Tuning a minibinder against a Vibrio Rap1a domain protein

The surface this binder covers is made of helices and a neighbouring loop, with hydrophobic side chains lying among polar ones. It belongs to a Rap1a immunity protein domain-containing protein from Vibrio, and the sequence used here may be a single domain of it. The binder is a 67-residue helical miniprotein that meets the surface with its second and third helices.

Target sequence: MMKKWIVLGLATLCSYSALASNQTTGGQLAIWCQAGPLSKPHNARLEGGCNGYLMGFIESHGFSQAQGNAALFCIPDSVSQTERVQTYIDFIKKNPEFKETSRIHAVTTALMRAYPCPVQKQMR

Starting binder: SLSEEELERRFEEVLRELREALEEGNLKKAFDIVIAYIFSGDSTPEQMAIAAELLREIVELEEEQSQ

Folding the sequences together gives this model.
């Protein structure tokens, strides 16, 4: 037996488990994204959460590309933030199974399907 | 920061877990394995490029299932 030199570092693993059980879902993010000025009722806090998440995720992804990492999606410069939000709303409507995933799974899939990259110049 | 040897060992573990998920036909699990690896930040640019391509293939498979 035994053995175990269980160190205090394993407490961090318990913290990860608790965070995973409380993750915001793709469906919850879609609710936030639909709380804009034309919704009833409009909820600026939820709309801000939607925009903040999408802008932060996309900007962080762009920073990773600037450091030399491969892109997961390629959003054309002509696509506005309002269009990106609508893309996500539409994705969840068409693919309701993503309501129960983490929001990072749902957003990543939505952006990858809507804005595919020409993967590496097709060197085949 | 991790050594090159440890980064390679982690990548091999991810590929093994991914293969198992794909053999089960569990695309959601496959996606989760690859995306967790990508966002861990524990990859070289070359490993990241391979992971991104694997994620793209998983996304295409998920889309085909929903067609």
């Amino acid at each position: 037996m035994m053995k175990k030199w269980i160190v205090l570092g394993l407490a961090t693993l318990c913290s990860y488990s608790a965070l995973a059980s409380n993750q915001t879902t793709g469906g919850q993010l879609a609710i936030w994204c639909q709380a804009g000025p034309l919704s009833k009722p409009h909820n600026a806090r939820l709309e801000g959460g939607c925009n903040g998440y999408l802008m932060g995720f996309i900007e962080s992804h762009g920073f990773s590309q600037a450091q030399g990492n491969a892109a997961l999606f390629c959003i054309p410069d002509s696509v506005s933030q309002t269009e990106r939000v609508q893309t996500y709303i539409d994705f969840i409507k068409k693919n309701p199974e993503f309501k129960e995933t983490s929001r990072i799974h749902a957003v990543t899939t939505a952006l990858m399907r809507a804005y595919p990259c020409p993967v590496q110049k097709q060197m085949r | 920061s991790l050594s090159e040897e440890e980064l390679e060992r982690r990548f091999e573990e991810v590929l093994r877990e991914l293969r198992e998920a794909l053999e089960e036909g569990n695309l959601k699990k496959a996606f989760d394995i690859v995306i967790a690896y990508i966002f861990s930040g524990d990859s070289t640019p070359e490993q990241m490029a391979i992971a991104a391509e694997l994620l793209r293939e998983i996304v295409e498979l998920e889309e085909e299932q929903s067609q």

Nothing here has been measured in a lab: the structures and all effects on binding are a model's predictions.

On helix 2 of the starting binder, Phe31 rests against the target's His105 and Thr108, and Asp32 hydrogen bonds to that same histidine. Ile35 meets target Thr108, Ile38 meets target Leu72, and Phe39 lies against target Phe57 and Ile104. On helix 3, Met48 touches target Asn69, Leu55 sits against target Leu72 and Met112, Val59 against target Met112 and Arg113, and Glu63 against target Arg113. This design is the first baseline. Each mutant carries one substitution in the binder and replaces the baseline only if it comes out ahead.

The first mutant, I35M on helix 2, is predicted to be harmless but no improvement. Isoleucine contacts target Thr108, and the longer methionine reaches target Ile104 as well. The binder shifts, however, and its Ile38 loses contact with target Leu72. The gain and the loss may cancel, and the baseline keeps Ile35.

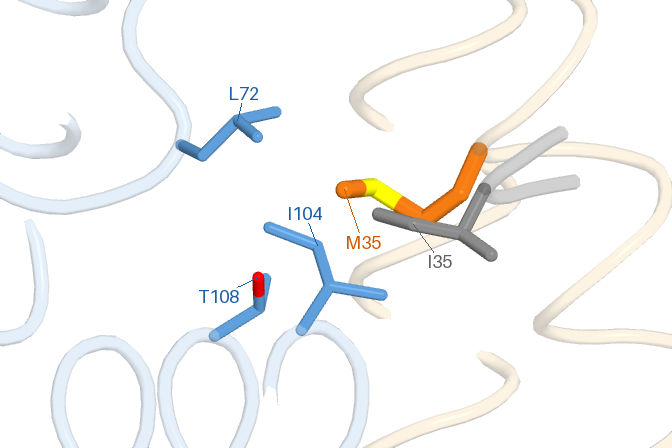
I35M, with the old side chain in gray, the new one in orange, and target Leu72, Ile104 and Thr108 in blue. Each close-up shows one of several predicted models, with close polar atoms joined by dashes; a bond that most other predictions lack is treated as absent in the text.

P45N, on helix 3, leaves predicted binding about where it was. Proline only grazes Gly68 and Asn69 in the target's loop, and asparagine brushes those two and Gln67 just as lightly. Neither seems engaged enough to matter, so Pro45 stays.

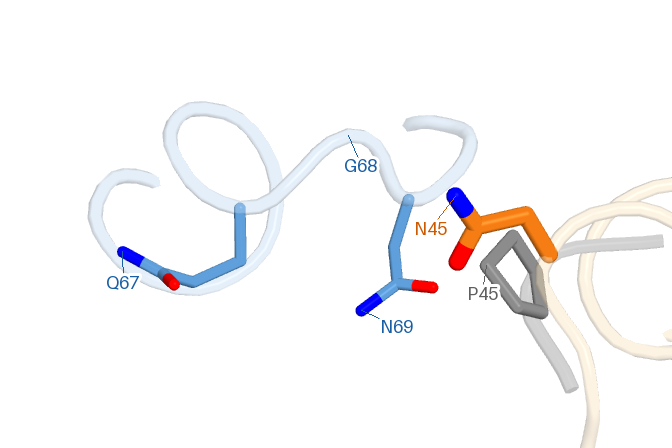
P45N beside target Gln67, Gly68 and Asn69.

F31Y, on helix 2, is predicted to diminish binding sharply. Phenylalanine packs against target His105 and Thr108, whereas with tyrosine the model cannot place the binder with confidence. The only difference is a hydroxyl at the tip of the ring, which suggests that the site lacks either the room or a hydrogen-bonding partner for it.

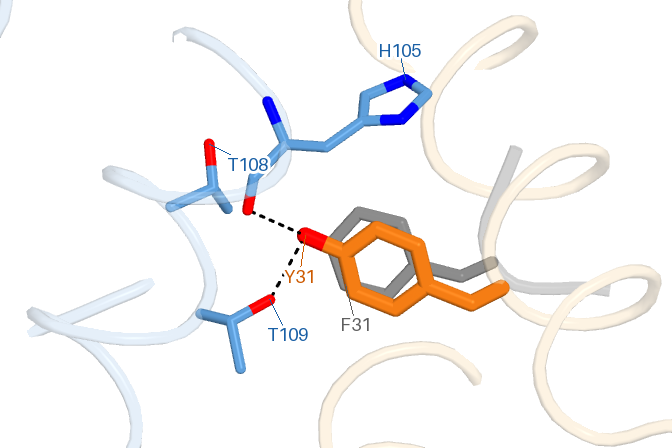
F31Y with target His105, Thr108 and Thr109.

F39L, further along helix 2, comes out ahead in the prediction. Where phenylalanine touches target Phe57 and Ile104, leucine keeps only Ile104. The binder moves, and its Ile35 comes away from target Thr108. Lost contacts do not explain a gain, though a smaller hydrophobic side chain might let the helix settle more comfortably. Leu39 joins the baseline.

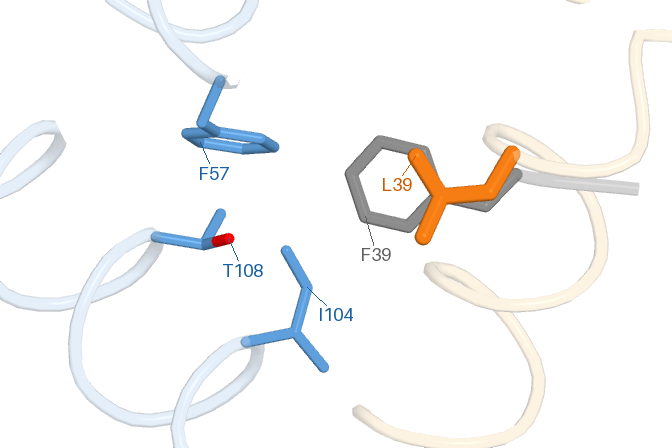
F39L near target Phe57, Ile104 and Thr108.

On this new baseline, F31M is predicted to be very harmful. The ring that lies against target His105 and Thr108 gives way to a flexible chain, and no reliable bound arrangement emerges. Methionine is hydrophobic too, so that property alone is apparently not enough. Phe31 is retained.

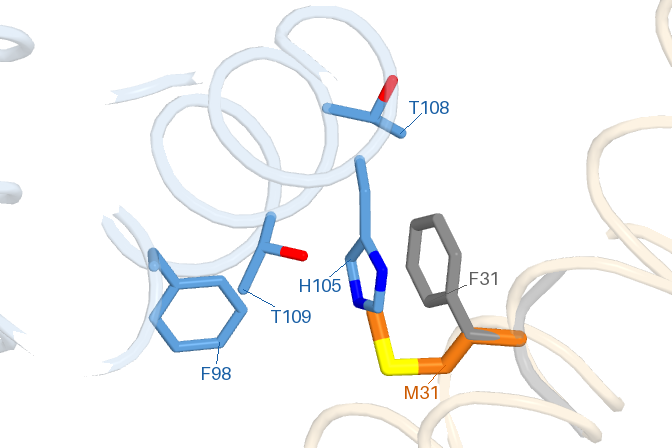
F31M laid onto the earlier design's pose, with target Phe98, His105, Thr108 and Thr109.

E62D, on helix 3, comes out behind in the prediction. Glutamate hydrogen bonds to target His105, while aspartate, one carbon shorter, forms a salt bridge with target Arg113 instead. The binder shifts and its Asp32 picks up a hydrogen bond to His105. These new interactions seem not to make up for glutamate's reach to the histidine, and Glu62 stays.

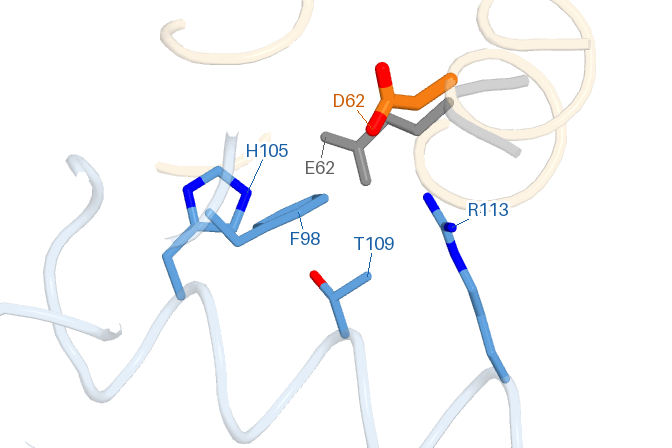
E62D among target Phe98, His105, Thr109 and Arg113.

With A49Y, also on helix 3, the design falls far behind in the prediction. Alanine lightly touches target Ala70 and Met123, and the much larger tyrosine only skims Ala70. The binder repositions, again gaining the bond from its Asp32 to target His105. The contacts do not account for so large a loss, though the ring may be hard to accommodate. The baseline keeps alanine.

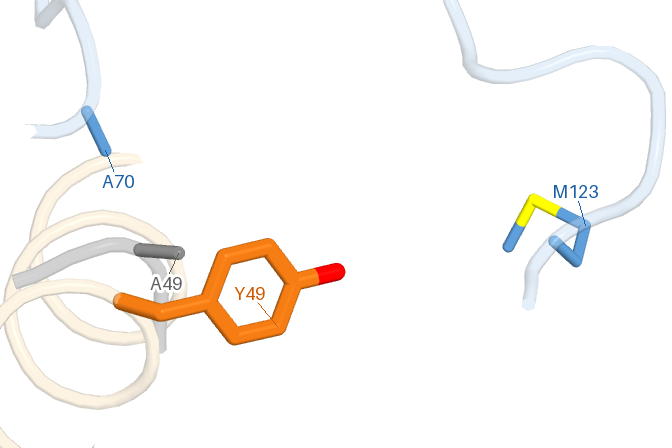
A49Y next to target Ala70 and Met123.

F31T is predicted to diminish binding severely. With threonine in place of the ring that covers target His105 and Thr108, the binder's position becomes uncertain. Threonine is small, polar and branched close to the backbone, so it probably fills the space poorly, and it is also less at home in a helix.

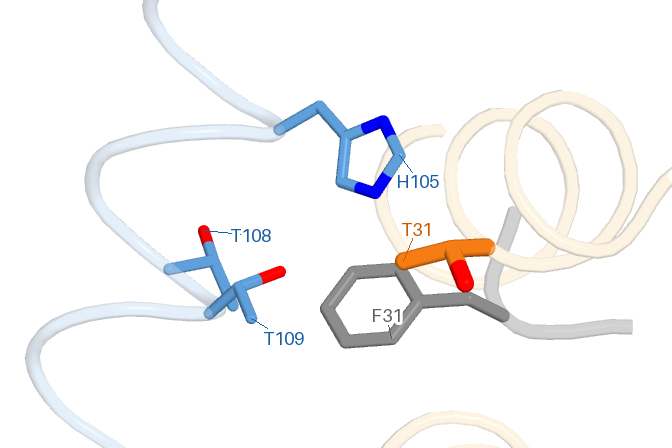
F31T with target His105, Thr108 and Thr109.

E63I, near the end of helix 3, is predicted to be strongly harmful. Glutamate lies against target Arg113, and the isoleucine mutant yields no trustworthy complex. Although the original contact is one of packing, a negative side chain plausibly suits the positive arginine far better than a branched hydrocarbon does. Glu63 remains.

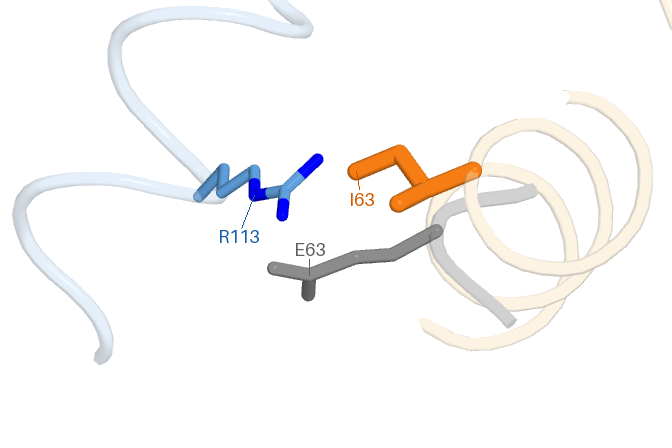
E63I beside target Arg113.

K28T, on helix 2, is predicted to boost binding. Both lysine and threonine pack against target His105, but with threonine the binder adjusts its position and Asp32 regains the hydrogen bond to His105 seen in the starting design. A shorter, uncharged neighbour may suit the histidine better. That bond is unlikely to be the whole explanation, since it also appears with E62D and A49Y. Thr28 is carried forward alongside Leu39.

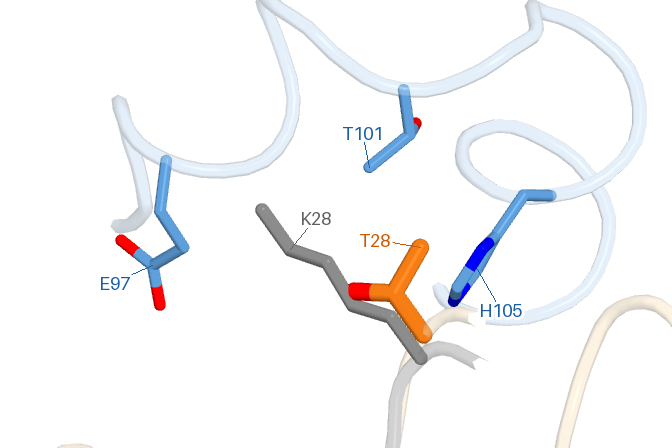
K28T with target Glu97, Thr101 and His105.

F31L comes out far behind the updated baseline in the prediction. Phenylalanine still rests on target His105 and Thr108, and leucine leaves the model unsure where the binder sits. The same exchange is predicted to help at position 39, so the surroundings matter: here a flat ring may fit against the histidine in a way a branched chain cannot.

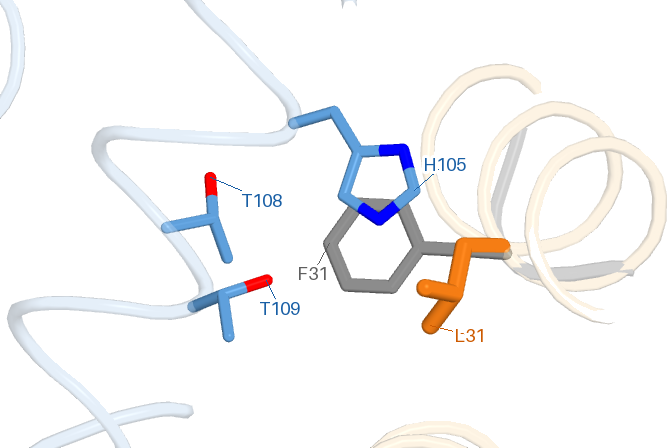
F31L overlaid on the earlier design's pose, with target His105, Thr108 and Thr109.

F31M, now made with Thr28 present, is again predicted to be very harmful. Removing the ring from target His105 and Thr108 once more leaves no convincing docked structure. The substitution about one helical turn away does not appear to make phenylalanine any easier to replace.

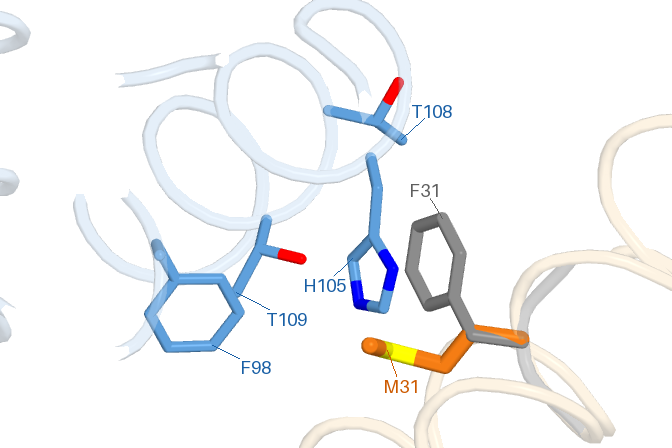
F31M placed on the earlier design's pose, near target Phe98, His105, Thr108 and Thr109.

E62M is predicted to diminish binding greatly. In this baseline, glutamate leans on target Phe98 as well as hydrogen bonding to target His105. Methionine has similar length but no carboxylate, and the binder cannot be placed reliably. Taken with E62D, this suggests that the position needs both the reach and the polar tip of glutamate.

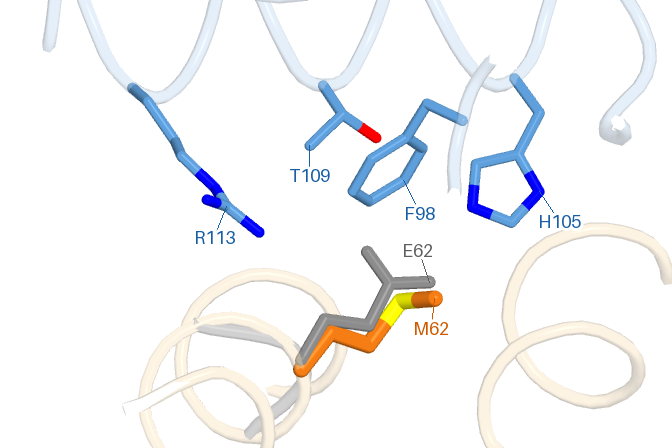
E62M laid onto the earlier design's pose, with target Phe98, His105, Thr109 and Arg113.

M48Y, on helix 3, is predicted to be helpful. Methionine packs only against Asn69 in the target's loop. Tyrosine keeps that contact, extends it to target Ala70 and forms a hydrogen bond with target Ser64. A broad ring with a polar tip seems well matched to this partly polar patch, and Tyr48 enters the baseline.

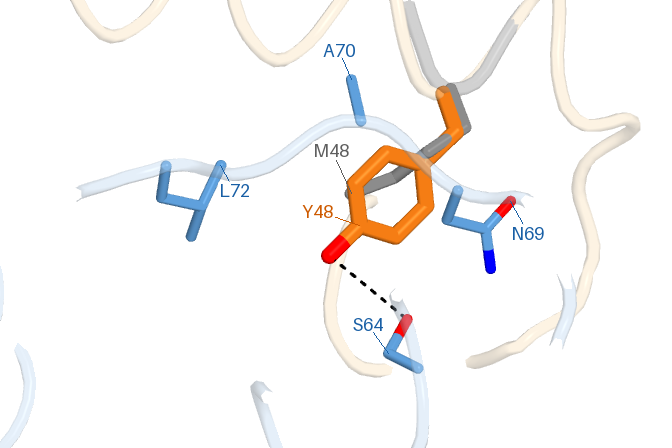
M48Y with target Ser64, Asn69, Ala70 and Leu72.

P45H comes out about level in the prediction. Where proline scarcely reaches target Gly68 and Asn69, histidine packs against Gly68 and hydrogen bonds to Asn69 and to the backbone of target Gln67. The extra contacts bring no clear benefit, perhaps because bonds at the rim of an interface largely replace bonds to water. As with asparagine, the baseline keeps proline.

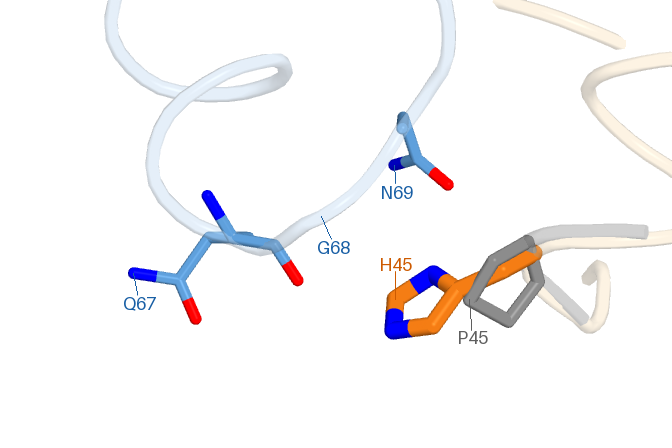
P45H beside target Gln67, Gly68 and Asn69.

L55Y, in the middle of helix 3, is predicted to be highly harmful. Leucine nestles against target Leu72 and Met112, whereas the tyrosine mutant has no dependable placement. A larger, rigid side chain with a hydroxyl is probably a poor fit against these two hydrophobic residues. Leu55 stays.

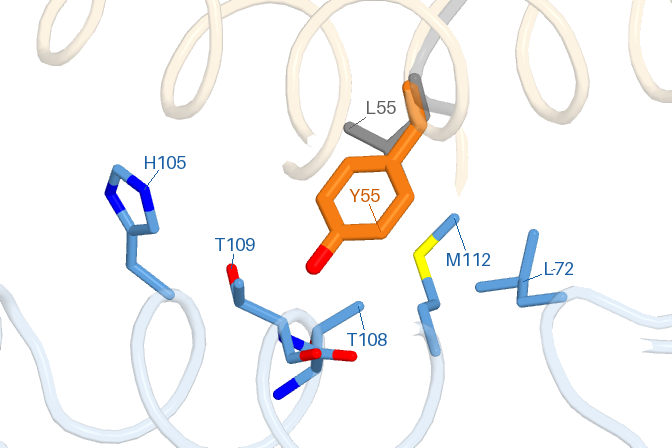
L55Y overlaid on the earlier design's pose, with target Leu72, His105, Thr108, Thr109 and Met112.

Y48R comes out behind the baseline in the prediction. Like tyrosine, arginine hydrogen bonds to target Ser64 and packs against target Asn69, but it trades packing on target Ala70 for a hydrogen bond to that residue's backbone. Since methionine also lacks the Ala70 packing, the ring's coverage of the loop may be what sets tyrosine apart. Tyr48 is kept.

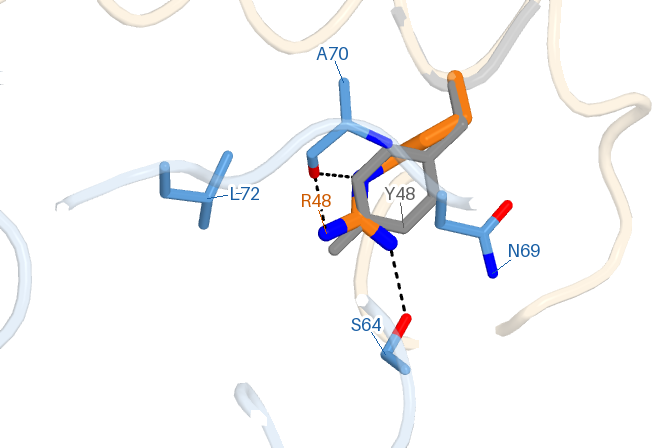
Y48R with target Ser64, Asn69, Ala70 and Leu72.

The best design overall combines K28T, F39L and M48Y. It comes out far ahead of the starting binder in the prediction, and its interface is modelled with confidence.

Final binder: SLSEEELERRFEEVLRELREALEEGNLTKAFDIVIAYILSGDSTPEQYAIAAELLREIVELEEEQSQ

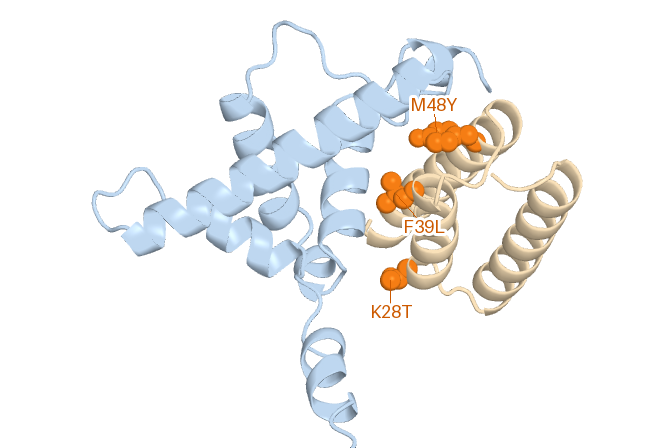
The whole final complex, with the target in pale blue, the binder in pale orange and the side chains that differ from the start as orange spheres.

The predictions favor a binder that surrounds the target's His105 with well-fitted side chains. The clearest preference is for phenylalanine at binder position 31, against target His105 and Thr108, where tyrosine, methionine, threonine and leucine all fall far behind. Around it, threonine is preferred to lysine at 28, Asp32 supplies a hydrogen bond, and position 62 does best with a glutamate that reaches the histidine while resting on target Phe98.

They also favor moderately sized hydrophobic side chains across the rest of the helical face: binder Leu39 on target Ile104, Ile38 on target Leu72, Leu55 on target Leu72 and Met112, and Val59 on target Thr109 and Met112. The more polar parts of the site are served by binder Tyr48, which spans target Ser64, Asn69 and Ala70, and by binder Glu63 beside target Arg113.

The changes to avoid, on these predictions, are replacing Phe31, putting a bulky tyrosine at 49 or 55, shortening Glu62, exchanging Glu62 or Glu63 for a hydrophobic residue, and giving up Tyr48 for arginine. The substitutions tried at 35 and 45 make little difference even when they add contacts, so how well a side chain fits appears to matter more on this target than how many residues it touches.